A tryptophan on a loop, flanked by hydrophobic residues and close to strands rich in lysine and arginine, is the landmark of this site. The target is a lipocalin/cytosolic fatty-acid binding domain-containing protein, and the binder is a nanobody of 118 residues.

Here is the target: MKGLAILLLITLSSFSAEKNTPVAKIELKKYAGTWYSLYSIPTIFDKGSRETITRYTLNNEGYYDVLTTYKKPSDETTYSRKSKMFPSEKGQNGELKAQFIWPIKVDYWIIELADDYSYVVVGHPDRKFLFIMSRNQKMAKNVYDEIVARCKAKGYEINKLTSQMH

Here is the starting nanobody: EVQLVESGGGLVQAGGSLRLSCAASGFTVSSYFMGWYRQAPGKQRVVVASIFDDGFNYYPDSVKGRFTISRDNAKNTVYLQMNSLKPEDTAVYYCAKSESSFFPTDHWGQGTQVTVSS

The two are predicted to dock like this:
Amino acid sequence: MKGLAILLLITLSSFSAEKNTPVAKIELKKYAGTWYSLYSIPTIFDKGSRETITRYTLNNEGYYDVLTTYKKPSDETTYSRKSKMFPSEKGQNGELKAQFIWPIKVDYWIIELADDYSYVVVGHPDRKFLFIMSRNQKMAKNVYDEIVARCKAKGYEINKLTSQMH
Amino acid sequence: EVQLVESGGGLVQAGGSLRLSCAASGFTVSSYFMGWYRQAPGKQRVVVASIFDDGFNYYPDSVKGRFTISRDNAKNTVYLQMNSLKPEDTAVYYCAKSESSFFPTDHWGQGTQVTVSS
Repeated sequence: MKGLAILLLITLSSFSAEKNTPVAKIELKKYAGTWYSLYSIPTIFDKGSRETITRYTLNNEGYYDVLTTYKKPSDETTYSRKSKMFPSEKGQNGELKAQFIWPIKVDYWIIELADDYSYVVVGHPDRKFLFIMSRNQKMAKNVYDEIVARCKAKGYEINKLTSQMH
Repeated sequence: EVQLVESGGGLVQAGGSLRLSCAASGFTVSSYFMGWYRQAPGKQRVVVASIFDDGFNYYPDSVKGRFTISRDNAKNTVYLQMNSLKPEDTAVYYCAKSESSFFPTDHWGQGTQVTVSS
């Protein structure tokens, strides 16, 4: 009885490749607010950044006004950058578009979202970047390790993850 | 009245260099988002350089390492230094002003032609 149950669980979990897809649904108001970027495979806009905090404010037009604050290496000055983030269709799924430079939009895929919205993992259809973000400045090691394992199974290059050093 | 006047375009052989200037009047260049765009015949206008307030400058891969955007606040002028020019860089180059990087451009210059011959 014990050995058979253990073997079944191991075989089901060990051999599945994970698909890289956005979550099926998000609540735009619940996703809004402050996120701490804890670990990332960065974009060109945030390479070398530390202590990155992003605030999403849902506006009357139905998209987010975005304020990002961060520090540069060995610099205690807090810098800020504004951008926009758009729901792709009528705002019901985890596939959004980020805009830092008009008219360029970048795919922003919420690939994992905690049921209580306590953490989020943001990726890209081509796996060009990865952000592990939390409502808190710290994340439990076991939660982080499980997230990283799932991102690796989805084909992300987790060896490129860097800490934001909050 | 907001005006942007580009200059410095012309005919140059491949491998050559040009420096484009965008003289601004009616506003202070350091207070706005400034960029350079180009438009080849029959194609859409695309960004080739942008200056951010936090010291970051954006370049698409097609020009990265060859083009450099800069600003001279005393002259109220934005520059585009273009090195190692290729025939594919042939286009009309436009200076652009907007409220911020993610807002649509609200003023364009009239453009300056750059032609790169082989």

Every structure and binding outcome here is computed, and none is measured. Numbering runs sequentially along each chain, with no antibody scheme.

At the start, the binder's CDR3 and framework Tyr37 meet that tryptophan, target Trp102. CDR2 covers the target's Ile44, Phe45 and Ile101 and reaches its Arg81. Each step mutates the template, meaning the best design so far.

Binder Phe102, in CDR3, lies against target Lys82, Ser83 and Lys84. Does changing phenylalanine 102 to leucine tend to improve or spoil predicted binding? It seems to do neither, and the template stays. Leucine keeps those contacts and adds target Phe100, so the aromatic ring appears dispensable.

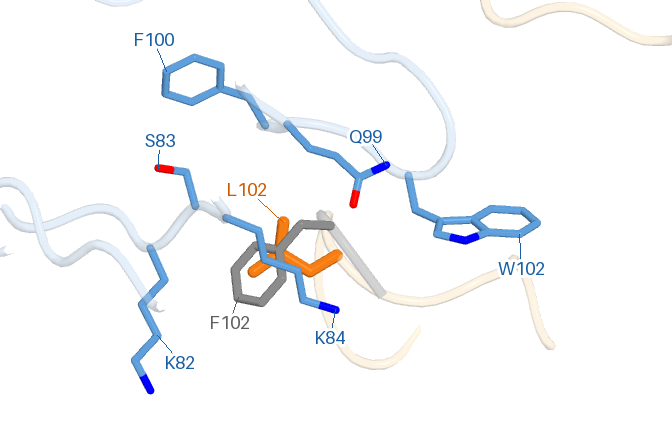
Phenylalanine 102 to leucine, with the old side chain gray, the new one orange, and target residues including Lys82, Lys84 and Phe100 blue. Dashes in these pictures mark polar contacts in a single prediction; the discussion ignores those that don't recur across predictions.

Binder Ser101, in CDR3, hydrogen-bonds to the backbone of target Phe100 and Trp102. Suppose we change serine 101 to methionine: is binding predicted to drop? Yes, sharply. No reliable pose emerges, perhaps because a long side chain cannot fit where the two backbones come so close.

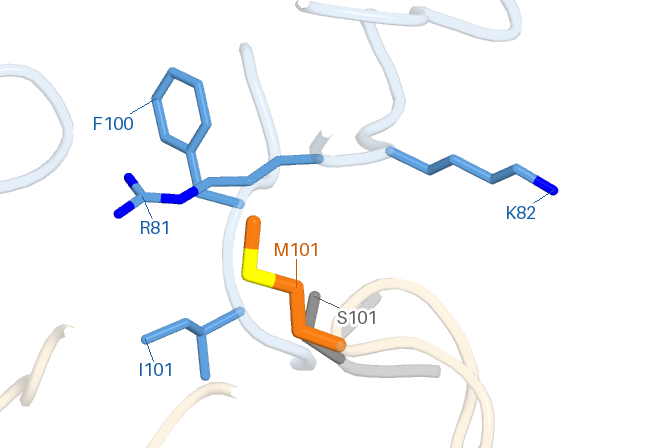
Serine 101 to methionine, near target Arg81, Lys82, Phe100 and Ile101.

Return to binder Phe102, resting on target Lys82, Ser83 and Lys84. Is the phenylalanine 102 to lysine variant predicted to bind more strongly? No, far more weakly, and its placement is uncertain. A positive charge beside the target's lysines is probably repelled.

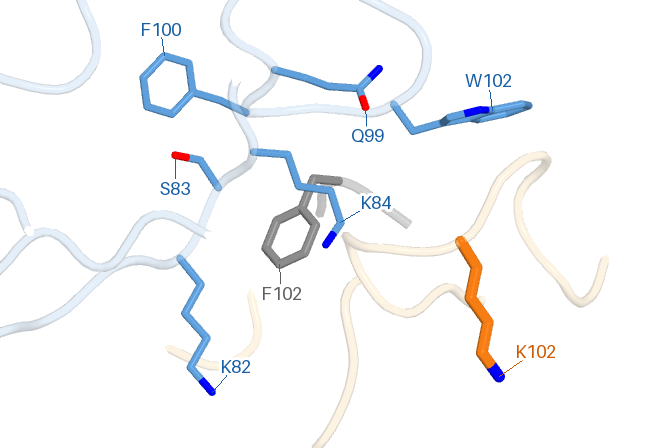
Phenylalanine 102 to lysine, laid onto the earlier pose beside target Lys82, Ser83 and Lys84.

Binder Tyr58, in CDR2, touches target Ile44, Phe45, Ile101 and Ile104. Is the tyrosine 58 to alanine variant a worse predicted binder than the template? Yes, much worse, with no convincing complex. A methyl group presumably cannot cover the hydrophobic patch that the ring spans.

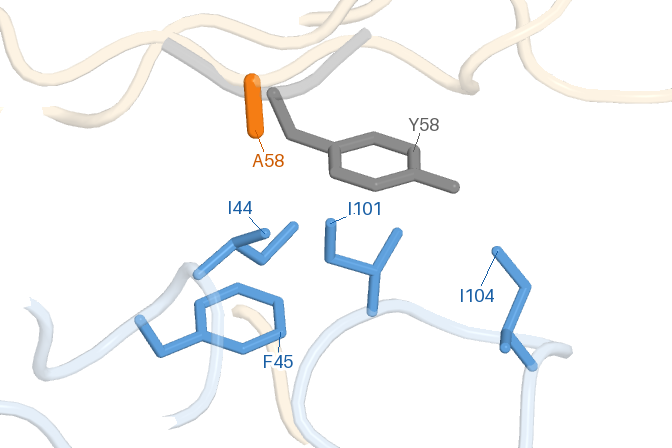
Tyrosine 58 to alanine, laid onto the earlier pose by target Ile44, Phe45, Ile101 and Ile104.

Binder Phe102 still sits along target Lys82, Ser83 and Lys84. Would changing phenylalanine 102 to serine improve our predicted binding? Yes, and this variant becomes the template. Serine touches target Ser83 and Lys84, and a small, neutral, polar group may suit this polar strand better than a bulky one.

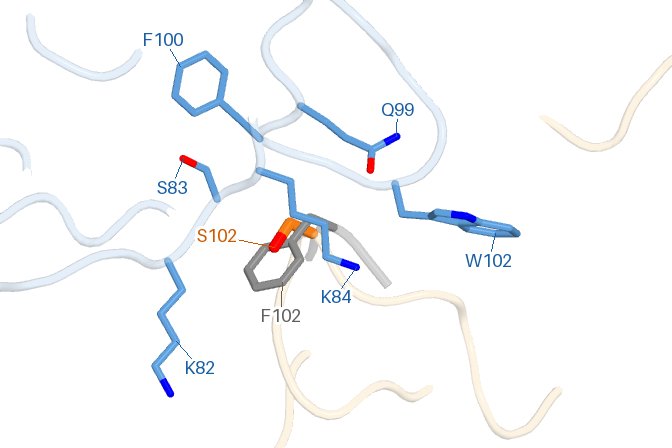
Phenylalanine 102 to serine, beside target Lys82, Ser83 and Lys84.

Binder Ser101 now touches target Ile101 as well as bonding to that loop's backbone. Does serine 101 to valine help or harm modelled binding? It harms it badly, leaving no trustworthy pose. Even this modest, branched side chain seems to crowd the loop.

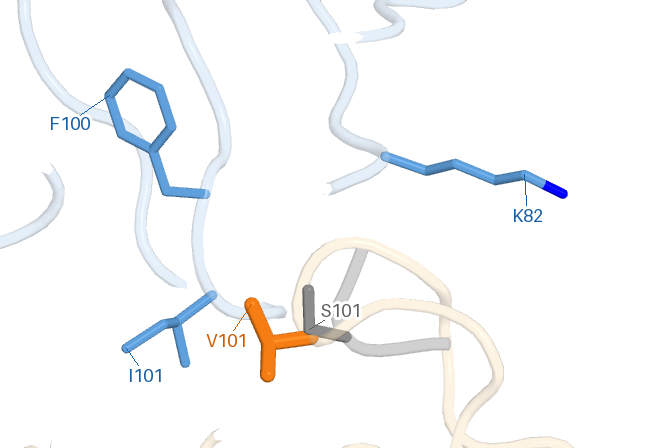
Serine 101 to valine, near target Lys82, Phe100 and Ile101.

Binder Phe56, in CDR2, rests on target Ile44 and Phe45, while binder Thr105, in CDR3, only grazes target Trp102. If we change phenylalanine 56 to leucine and threonine 105 to proline, is binding predicted to drop? No, it is predicted to rise, and both mutations enter the template. Leucine keeps target Phe45 and proline settles against target Trp102, although some contacts go, including the hydrogen bond from binder Tyr37. Proline often stacks well on tryptophan and may stiffen CDR3, but neither mutation can be credited alone.

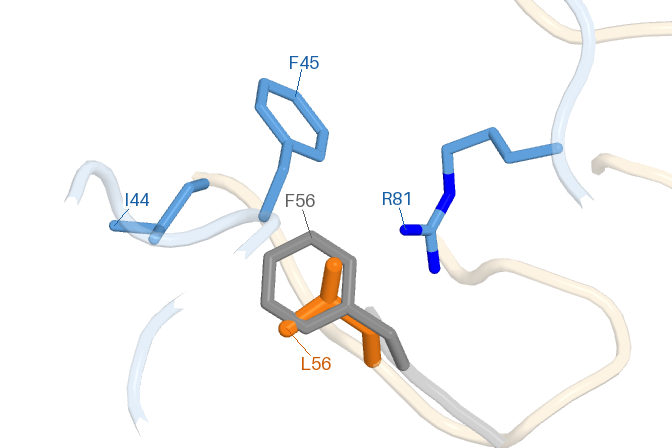
Phenylalanine 56 to leucine, near target Ile44, Phe45 and Arg81.

Binder Asp54, in CDR2, hydrogen-bonds to target Tyr70 and forms a salt bridge with target Arg81. Is the aspartate 54 to tryptophan variant expected to bind more strongly? No, more weakly. Tryptophan still bonds to target Tyr70 and touches target Ser49 and Lys72, while binder Asp53 takes over the salt bridge. Binder Phe33, Leu56 and Ser101 lose packing contacts, which suggests that accommodating the ring disturbs the wider interface.

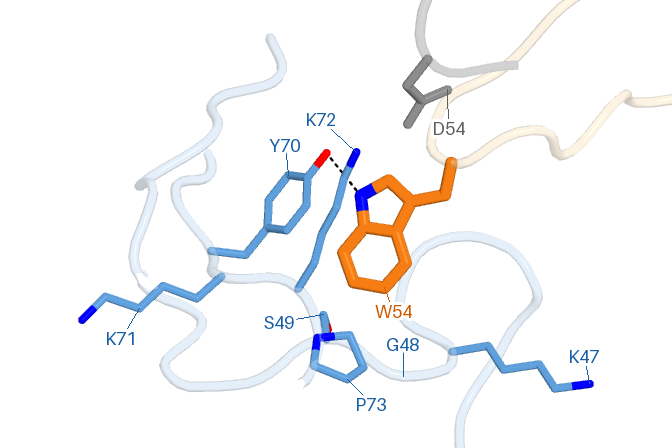
Aspartate 54 to tryptophan, with the old binder laid onto the new pose near target Ser49, Tyr70 and Lys72.

Binder Asn57, in CDR2, merely brushes target Ile44. Is the asparagine 57 to isoleucine variant predicted to bind worse than the template? No, better, and it is carried forward. Isoleucine hardly reaches the target either, so its own contacts do not explain the gain. The effect may be indirect, since binder Tyr37 and Trp108 now lean on target Trp102, and binder Val47 on target Ile101.

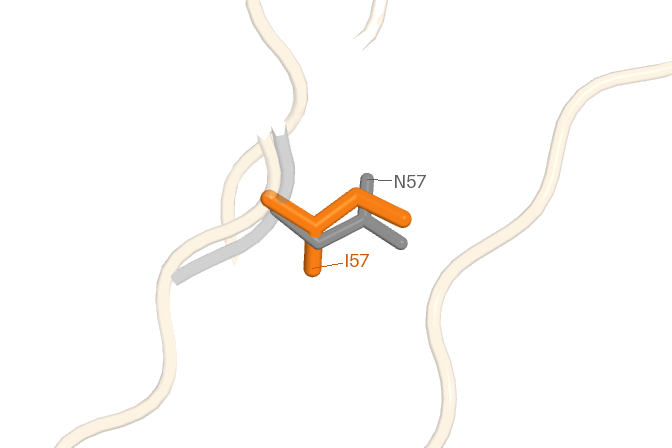
Asparagine 57 to isoleucine, with no target residue close enough to draw.

Binder Ile57 skims target Ile44, and binder Ser101 holds the target loop from Phe100 to Trp102. Would isoleucine 57 to leucine with serine 101 to arginine improve predicted binding? No, it is a large setback, without a dependable pose. Arginine is the likelier culprit, given how methionine and valine fare there, though this step does not separate the two mutations.

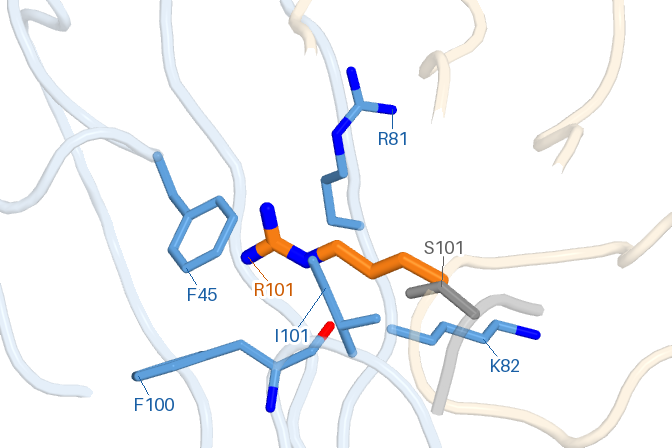
Serine 101 to arginine, near target Arg81, Lys82, Phe100 and Ile101.

Binder Phe33, in CDR1, touches target Ile101, while binder Ser102 touches target Ser83 and shares a backbone hydrogen bond with target Phe100. Do phenylalanine 33 to valine and serine 102 to leucine together improve or spoil predicted binding? They spoil it severely. Valine makes no steady contact, and leucine meets target Lys82, Ser83 and Phe100 without the backbone bond. Either loss could matter.

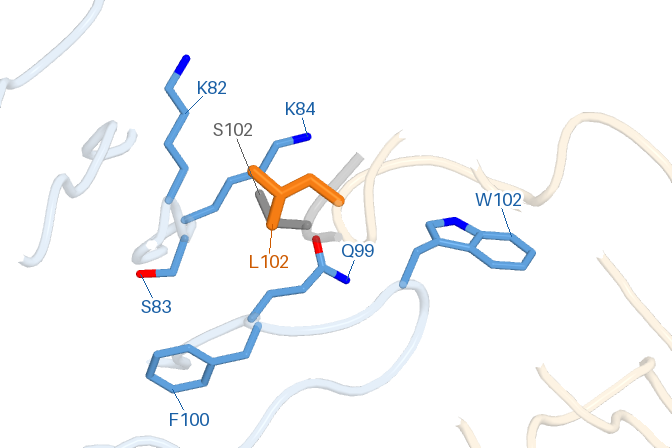
Serine 102 to leucine, beside target Lys82, Ser83 and Phe100.

Binder Ser50, in CDR2, scarcely reaches target Ile101, and binder Ser100, in CDR3, just grazes target Lys82. Assume we change serine 50 to aspartate and serine 100 to arginine: is binding predicted to fall? Yes, steeply, and the binder cannot be placed reliably. A carboxylate near a hydrophobic patch and a positive charge near a lysine are both plausible causes.

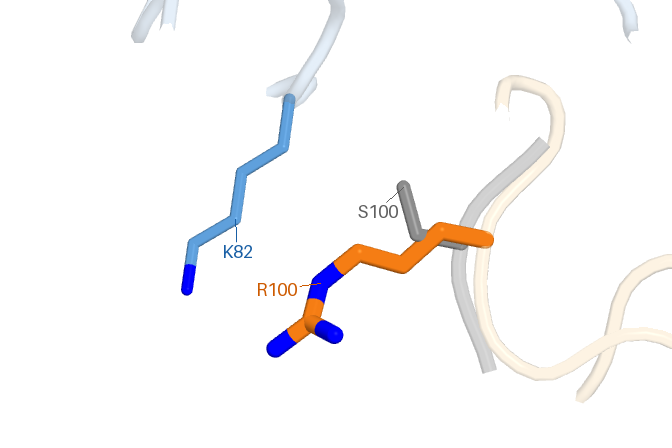
Serine 100 to arginine, near target Lys82.

Binder Pro104, in CDR3, lies against target Trp102. Is the proline 104 to isoleucine variant predicted to bind more tightly? No, far more weakly. Isoleucine meets target Lys84 instead, and binder Ser101 trades its bonds with target Phe100 and Trp102 for one with the backbone of target Lys82. Proline probably keeps CDR3 aligned with the tryptophan loop.

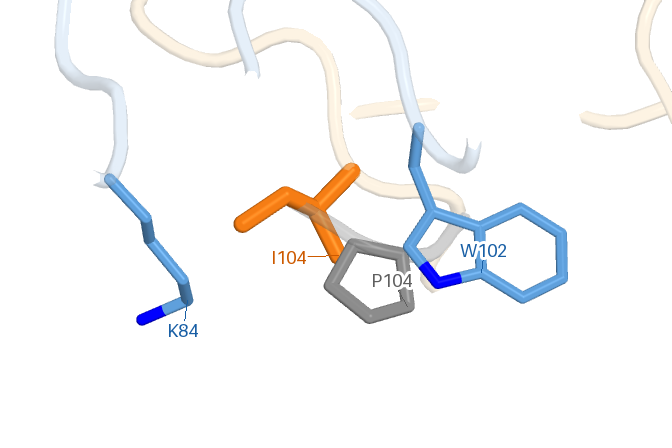
Proline 104 to isoleucine, with the old binder laid onto the new pose near target Lys84 and Trp102.

In the template, binder Ser101 bonds to target Phe100 and Trp102 and touches target Ile101. Is the serine 101 to phenylalanine variant a worse predicted binder? Yes, by a wide margin. Only the backbone bond to target Trp102 survives, so the ring seems to add bulk without useful packing.

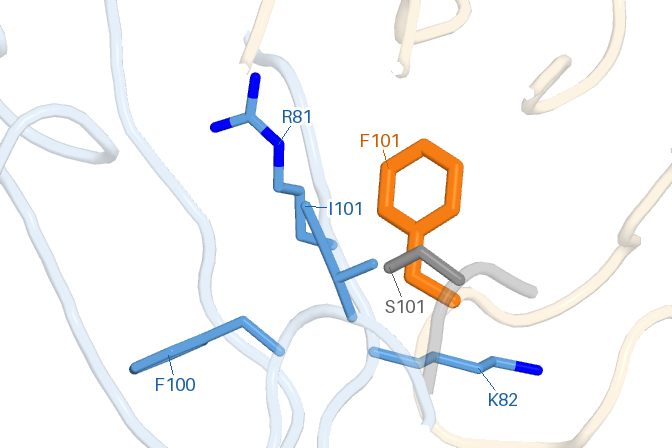
Serine 101 to phenylalanine, near target Arg81, Lys82, Phe100 and Ile101.

Binder Asp54 now bonds to target Tyr70 and forms salt bridges with target Lys72 and Arg81. Would aspartate 54 to glutamate improve computed binding? No, it is a major setback, and no credible pose remains. The charge is unchanged, so the extra methylene probably puts the carboxylate in the wrong place.

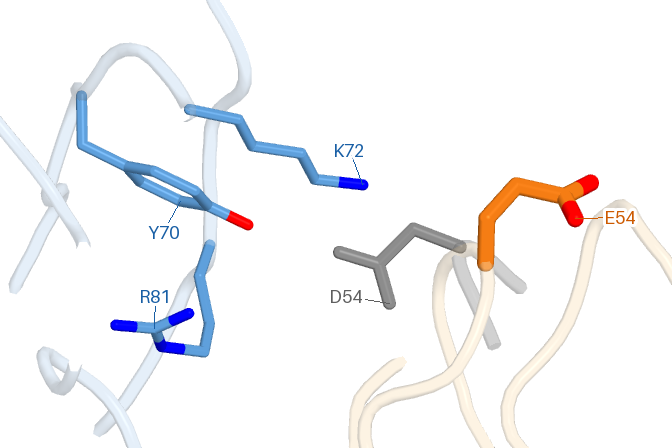
Aspartate 54 to glutamate, among target Tyr70, Lys72 and Arg81.

Consider binder Ser101 again, against target Ile101 and bonded to the backbone on either side. If we change serine 101 to glycine, is binding predicted to drop? No, it is predicted to rise, and glycine joins the template. It keeps only the backbone bond to target Trp102, but binder Tyr37 regains its bond to that residue and binder Phe52 reaches target Arg81. Binder Asp54 swaps its salt bridge with target Lys72 for a backbone bond. Since every larger residue tried at binder position 101 fares badly, room seems to matter more than serine's hydroxyl.

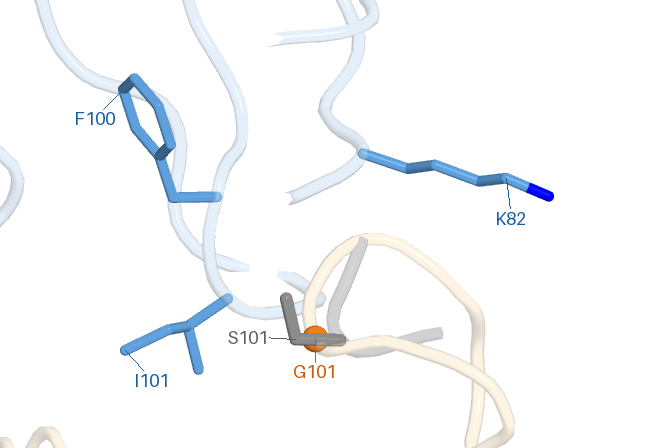
Serine 101 to glycine, near target Lys82, Phe100 and Ile101.

On this template, binder Asp54 engages target Tyr70, Lys72 and Arg81. Is the aspartate 54 to tryptophan variant predicted to bind more strongly here? No, much more weakly. The ring only rests on target Arg81, while binder Phe52 loses that residue and binder Tyr58 loses target Ile44. Packing apparently cannot replace the polar network.

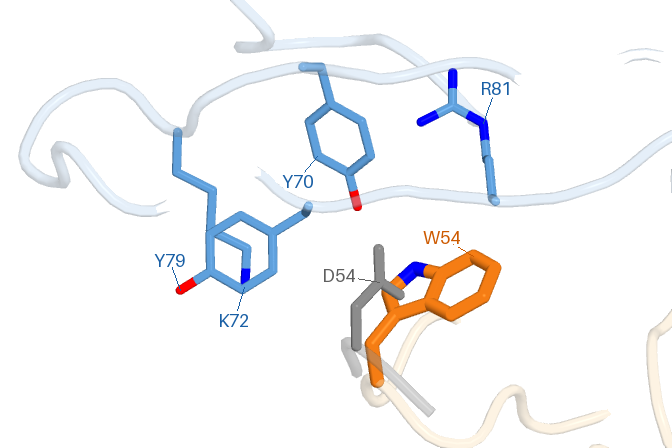
Aspartate 54 to tryptophan, near target Tyr70, Lys72, Tyr79 and Arg81.

Binder Ser102 touches target Ser83, Lys84, Gln99 and Phe100, pairing backbones with that phenylalanine. Does serine 102 to leucine, by itself, make a worse predicted binder? Yes, it does. Leucine gains target Lys82 but loses target Gln99 and the backbone bond, and binder Asp54 loses its hydrogen bonds. The extra bulk may nudge the binder out of position.

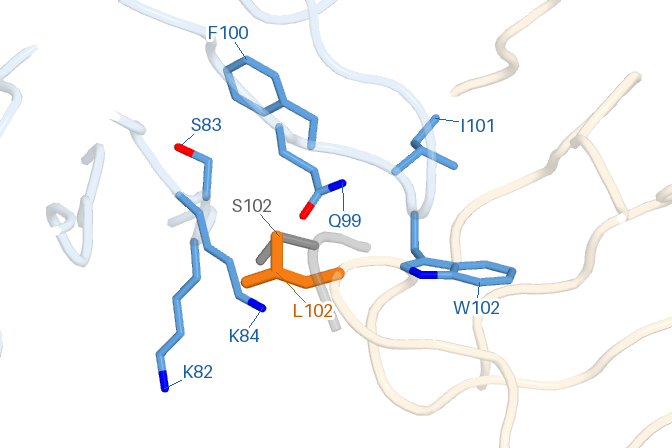
Serine 102 to leucine, beside target Lys82, Ser83, Lys84, Gln99 and Phe100.

The best design in the series carries phenylalanine 56 to leucine, asparagine 57 to isoleucine, serine 101 to glycine, phenylalanine 102 to serine and threonine 105 to proline. It ranks far above the start in predicted binding, and its interface is modelled with confidence.

Here is its sequence: EVQLVESGGGLVQAGGSLRLSCAASGFTVSSYFMGWYRQAPGKQRVVVASIFDDGLIYYPDSVKGRFTISRDNAKNTVYLQMNSLKPEDTAVYYCAKSESGSFPPDHWGQGTQVTVSS

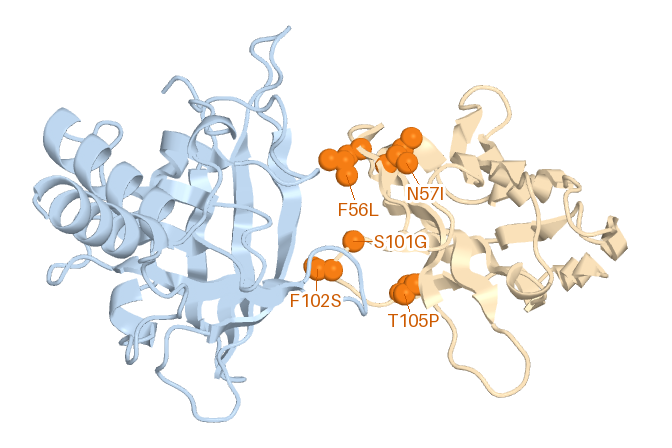
The whole final complex, with the target pale blue, the binder pale orange, and side chains that differ from the start as orange spheres.

So what does this target want? The predictions favor a CDR3 that lies backbone to backbone with the tryptophan loop, with glycine at binder position 101, a small polar serine at 102, and proline at 104 against target Trp102. They favor hydrophobic cover for target Ile44, Phe45, Ile101 and Ile104, supplied by binder Tyr58 along with Phe33, Val47 and Phe52. They also favor a short acidic side chain, aspartate, at binder position 54, facing target Tyr70, Lys72 and Arg81. Binder Leu56 and Pro105 are supported only as a pair, and Ile57 seems to help indirectly.

On the binder, the predictions argue against anything larger than serine at 101, bulk or positive charge at 102, glutamate or tryptophan at 54, and giving up the ring of Tyr58 or Pro104.